# Editing a minibinder against the Anisakis simplex U3 small nucleolar RNA-associated protein 6 homolog

The target is the U3 small nucleolar RNA-associated protein 6 homolog of Anisakis simplex, an identity inferred by orthology to a human protein.

Target sequence: MSEFVEESLEQLLPIFERLHTVELLNVKEVNEFIKRCRNHEYRLQKTVKDPHDFVLYAEYLRDVLELIRIRRNRLKYFNKHNEIDGSIKAKIADVYRRCTDRFQGRAEVWRKRLDYLKKENMSVRCSQAYFRALQVCNLSFTDLN

Starting minibinder, the first reference: MKKSKEDLELDDAIAKMAYDILKEAYDNGDFGDTEEMNILREYFSESHLEFLQSLVEDGDKEEIEEIVRRILNQ

This is the structural model for those sequences.
Amino acid sequence: MSEFVEESLEQLLPIFERLHTVELLNVKEVNEFIKRCRNHEYRLQKTVKDPHDFVLYAEYLRDVLELIRIRRNRLKYFNKHNEIDGSIKAKIADVYRRCTDRFQGRAEVWRKRLDYLKKENMSVRCSQAYFRALQVCNLSFTDLN
Amino acid sequence: MKKSKEDLELDDAIAKMAYDILKEAYDNGDFGDTEEMNILREYFSESHLEFLQSLVEDGDKEEIEEIVRRILNQ
Repeated sequence: MSEFVEESLEQLLPIFERLHTVELLNVKEVNEFIKRCRNHEYRLQKTVKDPHDFVLYAEYLRDVLELIRIRRNRLKYFNKHNEIDGSIKAKIADVYRRCTDRFQGRAEVWRKRLDYLKKENMSVRCSQAYFRALQVCNLSFTDLN
Repeated sequence: MKKSKEDLELDDAIAKMAYDILKEAYDNGDFGDTEEMNILREYFSESHLEFLQSLVEDGDKEEIEEIVRRILNQ
């Protein structure tokens, strides 16, 4: 059980120490970030899956990303966007993908995933998700836009 | 797209209220089912509130208010 959670966290492992090193988060905040991510991953591993748990995890990660964006402006640190911000964005997209993989007939989860991908201009992932949603959810172009 | 001036003023008022409620709850040690915390639950999901609660202990007031404004704009 815990091995699956640690494996799922691997997407973020490279940035935890980097966030502290570049002073975007202090040690307490990095430890809280790790703890919260681990707790969310445990919730996603429960036997009876709930799409709300995936949405809550994505929301948490989006909030952390916004905190990072605020601190970049205050500290005037604009380097390593692909490494740090990109890793968090990729993780958010993956959490939504895992949700739609599990709940393929739920239009509301597809809409949340697609809205996020559009907002973040992740066009390749967005196109792939659109085609997949049309295959499994029987939604119109208007429903997904 | 762009919120109106009135919408931005509302967001700012909500952000100030949220900080005040969260700080008072932290100082009293009670983030539970209080009347004030239940007001926040109408604006913020469980995940947003857990995140904000984690920040309020040591957090800068202006930073917390700014993150709230960004959450409201999501």

All structures and binding outcomes described here are computed predictions rather than measurements.

## H48E and E50A

With H48E and E50A, both in helix 3, the binder is predicted to bind the target far less readily. In the reference, His48 rests against target Glu59 and hydrogen-bonds to target Asp63, while binder Glu50 holds target Arg36 through a salt bridge and a backbone hydrogen bond. The new design cannot be placed reliably. Repulsion between acids and loss of the salt bridge are both plausible causes, and neither edit is kept.

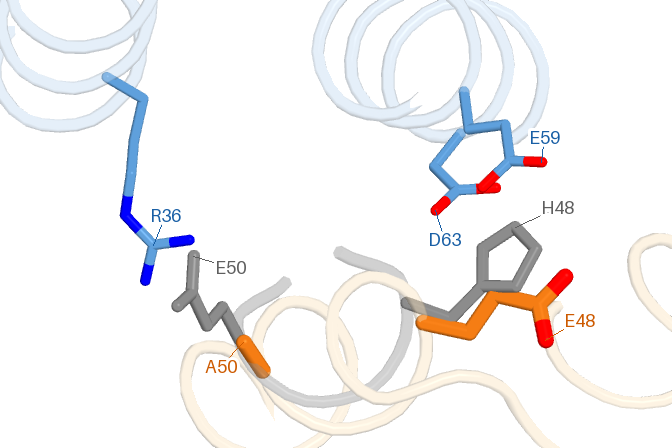
H48E and E50A near target Arg36, Glu59 and Asp63, with old side chains gray, new ones orange and target residues blue. In every panel, a dashed line is a polar contact in that particular model; the description keeps to bonds found in a majority of the models.

## E46G and E66G

With E46G in helix 3 and E66G in helix 4, modelled binding drops. Binder Glu46 pairs with target Arg43 and touches target Leu56, and binder Glu66 lies against target Ile70. Gly46 makes no lasting contact, and Gly66 only grazes the target. Hydrogen bonds from binder Ser45 and Ser47 also disappear, and binder Arg70 approaches the like-charged target Arg62. Glycine may both remove contacts and loosen the helices. The reference stands.

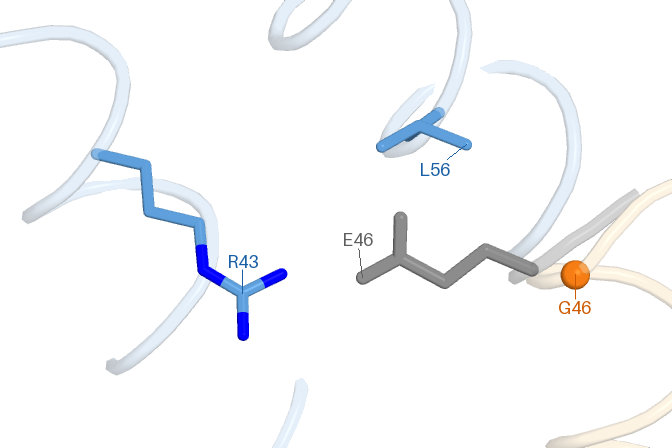
E46G beside target Arg43 and Leu56.

## S45K and S54R

The predicted grip of the design carrying S45K and S54R is far looser than that of the reference. Binder Ser45, in the loop before helix 3, hydrogen-bonds to target Glu59, and binder Ser54, within that helix, meets target Glu32. Positive charges might seem to suit these acids, yet no dependable binding mode emerges. The long side chains may not fit where serine does, and both edits are dropped.

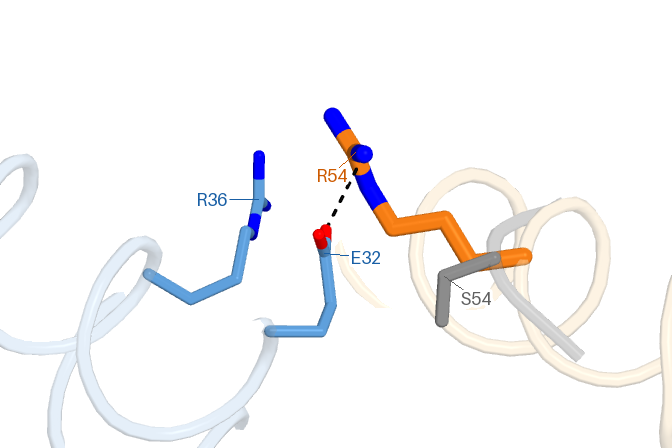
S54R with target Glu32 and Arg36.

## E63Y and Q74D

Given E63Y and Q74D, the binder is expected to engage the target much less readily. Binder Glu63 in helix 4 forms salt bridges with target Arg71 and Arg74, which tyrosine cannot make. The binder's terminal Gln74 brushes a mixed patch that includes target Asp63 and Glu66, where aspartate could be repelled. The new complex is too uncertain to separate these explanations, and the reference remains.

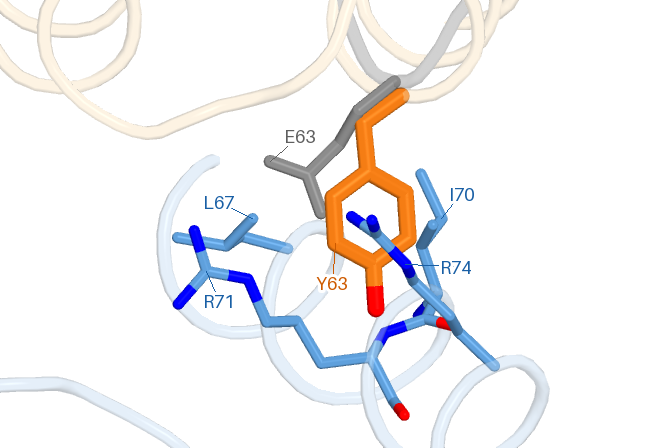
E63Y among target Leu67, Ile70, Arg71 and Arg74.

## S45V

When S45V is tried alone, computed binding falls sharply. Valine lacks the hydroxyl with which this loop serine can bond to target Glu59, and the design has no well-defined position on the target. The single edit shows that the site is sensitive, probably because of the hydrogen bond, although a branched side chain could also strain the entry into helix 3. Ser45 stays.

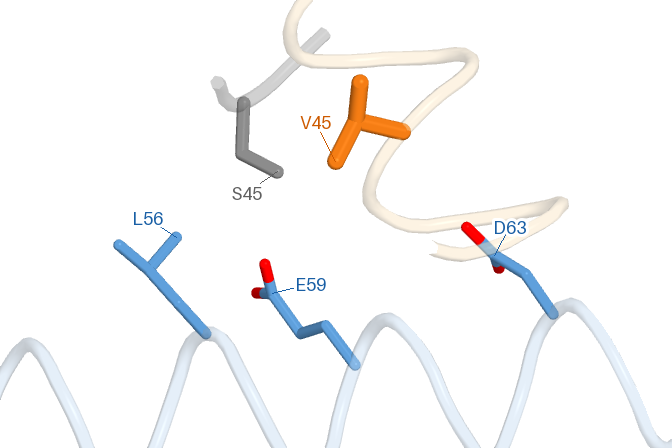
S45V laid onto the reference pose, with target Leu56, Glu59 and Asp63.

## E46F and E63K

The design with E46F and E63K has a far weaker modelled hold on the target. In the reference, Glu46 in helix 3 pairs with target Arg43, and Glu63 in helix 4 with target Arg71 and Arg74. Phenylalanine removes one charge and lysine reverses the other. Repulsion from the arginines is a reasonable inference, though no trustworthy structure confirms it. Neither edit is carried forward.

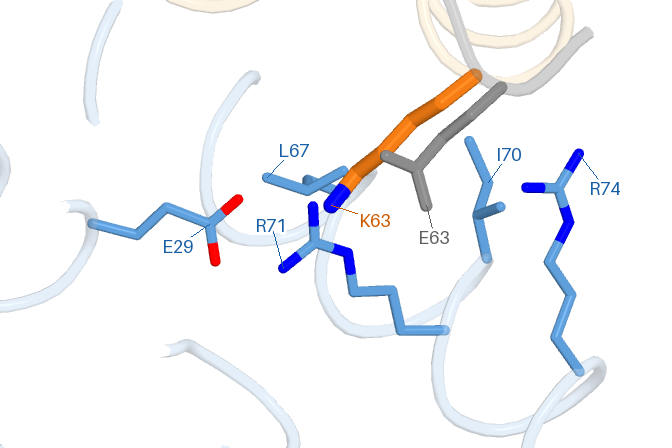
E63K laid onto the reference pose, with target Glu29, Leu67, Ile70, Arg71 and Arg74.

## E63D and R70T

Carrying E63D and R70T in helix 4, the binder is predicted to bind far less readily. Aspartate keeps the charge of binder Glu63 but may be too short to reach the target arginines. Threonine cannot reproduce the salt bridge from binder Arg70 to target Glu66, and offers less surface to target Ile70. Either loss could explain why the binder's placement becomes uncertain. The reference is unchanged.

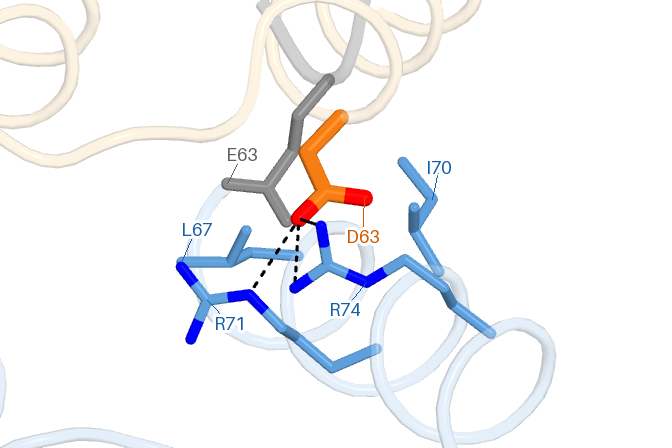
E63D with target Leu67, Ile70, Arg71 and Arg74.

## H48S

With H48S in helix 3, predicted binding rises. Serine keeps the hydrogen bond to target Asp63 while giving up histidine's contact with target Glu59. Elsewhere, binder Gln74 gains a hydrogen bond to target Arg62, and binder Glu63 loses its packing against target Arg71. A small, neutral donor appears to suit this acidic spot better than a ring does. This design becomes the reference.

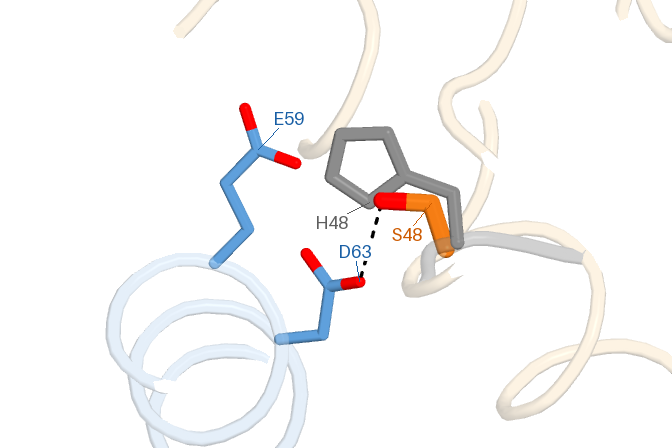
H48S beside target Glu59 and Asp63.

## E50L and F51W

Adding E50L and F51W in helix 3 makes the computed grip much looser. Leucine cannot keep the salt bridge between binder Glu50 and target Arg36. Binder Phe51 nestles among target Tyr60, Asp63, Val64 and Leu67, a largely hydrophobic patch that tryptophan may overfill. No reliable arrangement is found to show which matters more, and the reference keeps H48S alone.

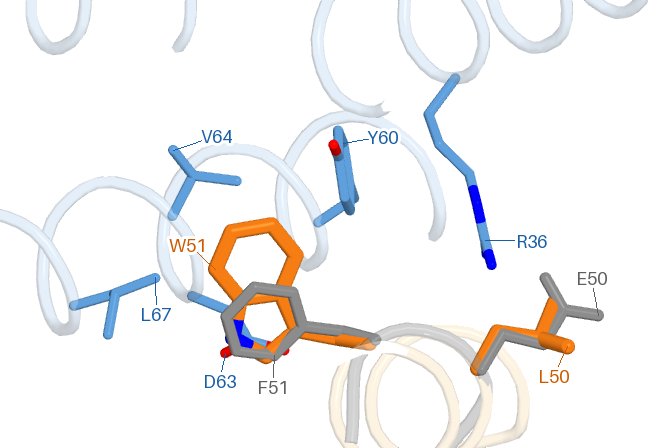
F51W and E50L laid onto the reference pose, with target Arg36, Tyr60, Asp63, Val64 and Leu67.

## S48D and I67M

With S48D in helix 3 and I67M in helix 4, the binder is expected to bind less readily. Asp48 replaces the hydrogen bond to target Asp63 with a close approach of like charges. Met67 keeps isoleucine's contacts with target Glu66, Leu67 and Ile70 and adds target Asp63, but binder Glu46 loses its hold on target Arg43 and Leu56. Repulsion at position 48 would agree with the H48E design, although neither design isolates it. Both edits are discarded.

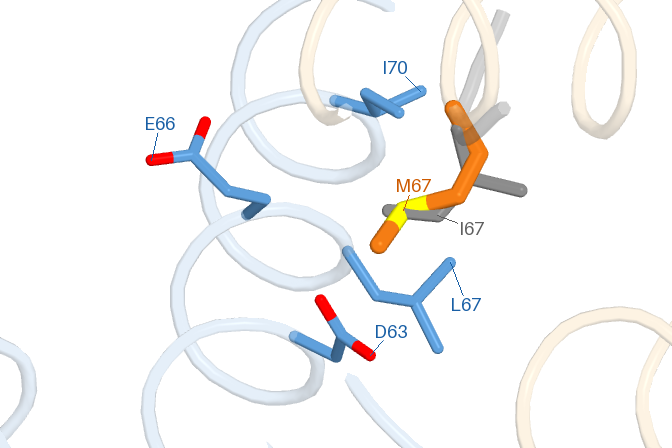
I67M against target Asp63, Glu66, Leu67 and Ile70.

## D60W and Q74E

On introducing D60W and Q74E, modelled binding drops steeply. Binder Asp60, in the loop before helix 4, forms a salt bridge with target Arg74 that tryptophan cannot supply. Binder Gln74 hydrogen-bonds to target Arg62; glutamate might pair there too, but would also lie near target acids. The complex is poorly defined, so the cause remains open and the reference stands.

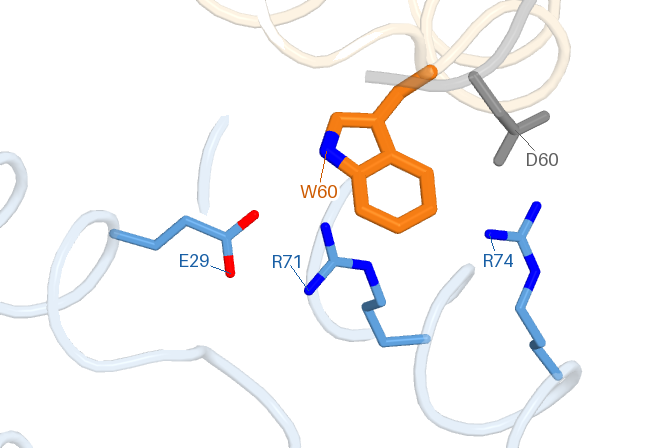
D60W near target Glu29, Arg71 and Arg74.

## F51L

The F51L design's predicted grip is about the same as that of the reference. In helix 3, leucine still meets target Tyr60, Asp63 and Val64 but no longer reaches target Leu67. Binder Ser47 trades its hydrogen bond to the backbone of target Tyr60 for packing against that residue and target Glu59. An aromatic ring therefore seems dispensable at position 51, but the edit brings no clear gain and the reference is unchanged.

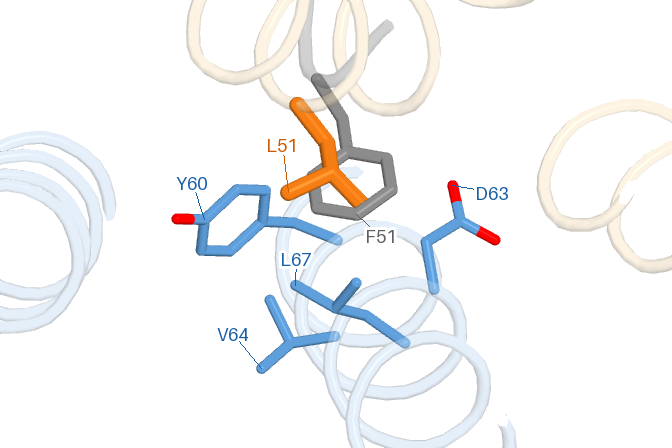
F51L with target Tyr60, Asp63, Val64 and Leu67.

## S45R

Bearing S45R, the binder is predicted to bind far less readily. Arginine could in principle replace the loop serine's hydrogen bond to target Glu59 with a salt bridge, but the design finds no convincing position. Together with S45V, this suggests that the site needs a side chain both small and polar, and that complementary charge is not enough. Ser45 is retained.

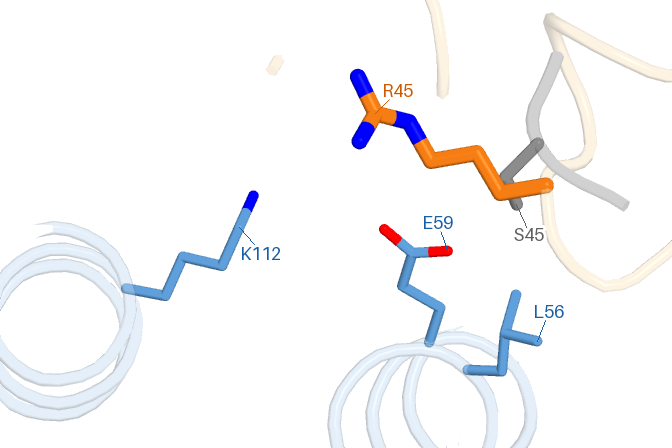
S45R laid onto the reference pose, with target Leu56, Glu59 and Lys112.

## S4T and I67L

With S4T and I67L, computed binding rises. Position 4, in the binder's opening loop, has no persistent target contact before or after. In helix 4, leucine touches target Glu66, Leu67 and Ile70, just as isoleucine does. Binder Glu63 regains packing against target Arg71, while binder Glu46 loses its salt bridge to target Arg43. These contacts do not readily explain the gain, though leucine's greater helix preference may contribute. Both edits join H48S in the new reference.

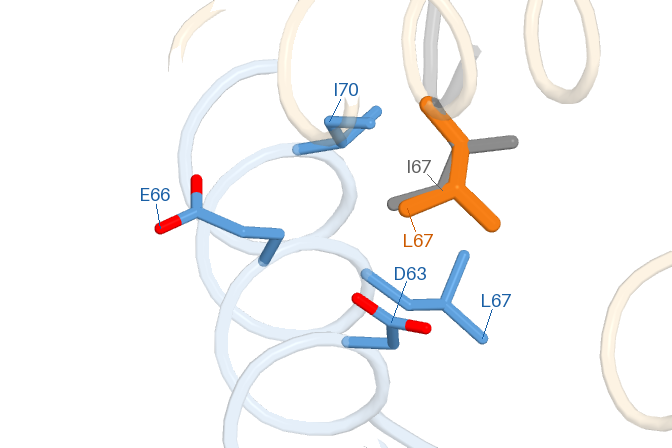
I67L against target Asp63, Glu66, Leu67 and Ile70.

## E50Q and F51L

The design with E50Q and F51L in helix 3 has a tighter predicted grip. In the reference, Glu50 now only skims target Arg36, whereas glutamine settles against it. Leu51 again covers target Tyr60, Asp63 and Val64, and the salt bridge from binder Glu46 to target Arg43 returns. Since F51L alone changes little, glutamine or the combination may be responsible, although that comparison uses an earlier reference. Both edits are carried forward.

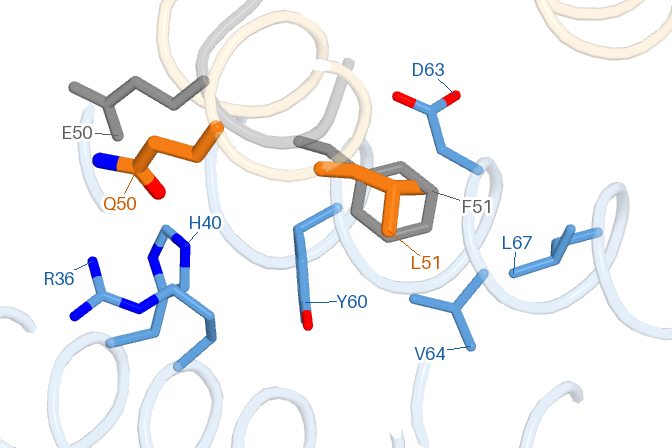
F51L and E50Q with target Arg36, His40, Tyr60, Asp63, Val64 and Leu67.

## L67A and I71Y

With L67A and I71Y in helix 4, the binder is expected to bind much less readily. Alanine removes most of the side chain that lies against target Glu66, Leu67 and Ile70, while tyrosine adds bulk where binder Ile71 meets target Asp63. A cavity, crowding or both may be the cause, but the new complex cannot be modelled with confidence. Neither edit is kept.

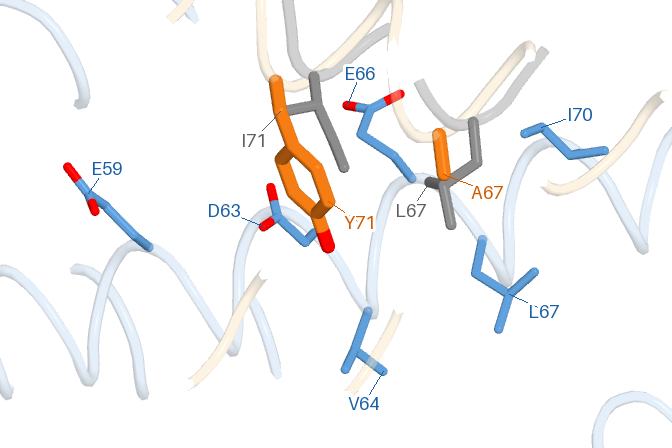
L67A and I71Y laid onto the reference pose, with target Glu59, Asp63, Val64, Glu66, Leu67 and Ile70.

## S4T, H48S, E50Q, F51L and I67L together

The best design overall combines these edits. It is predicted to bind far better than the starting minibinder, with a confidently modelled interface.

Final sequence: MKKTKEDLELDDAIAKMAYDILKEAYDNGDFGDTEEMNILREYFSESSLQLLQSLVEDGDKEEIEELVRRILNQ

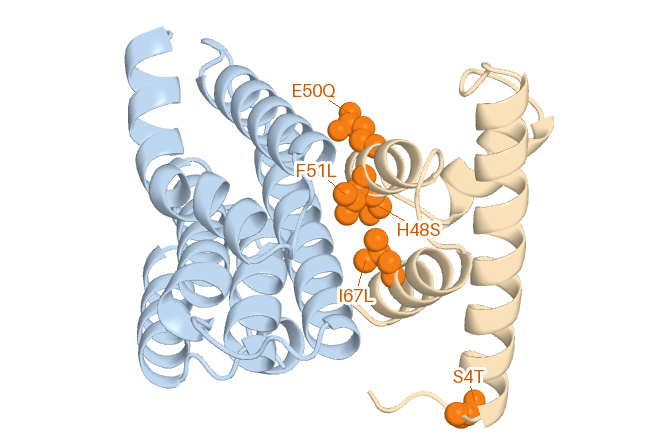
The whole final complex, with the target pale blue, the binder pale orange and side chains that differ from the start as orange spheres.

The predictions favor an interface carried by binder helices 3 and 4 and their adjoining loops. Small, neutral hydrogen-bond donors suit binder positions 45 and 48, opposite target Glu59 and Asp63. Moderately sized hydrophobic residues suit the centre: leucine or phenylalanine at binder position 51, against target Tyr60 and Val64, and leucine at binder position 67, against target Leu67 and Ile70. Alongside Leu51, glutamine is favored at binder position 50, facing target Arg36.

Around this centre, the favored design keeps complementary charges. Binder Glu46 pairs with target Arg43, binder Glu57 and Asp58 with target Lys28, binder Glu63 with target Arg71 and Arg74, and binder Arg70 with target Glu66.

The predictions argue most directly against replacing binder Ser45 with a branched or long side chain. Less certainly, because the evidence comes from paired edits, they disfavor an acid at binder position 48, glycine in the contacting helices, a hydrophobic residue at 50, arginine at 54, alanine at 67, tryptophan at 51 or 60, tyrosine at 71, and replacement of binder Glu63 or Arg70.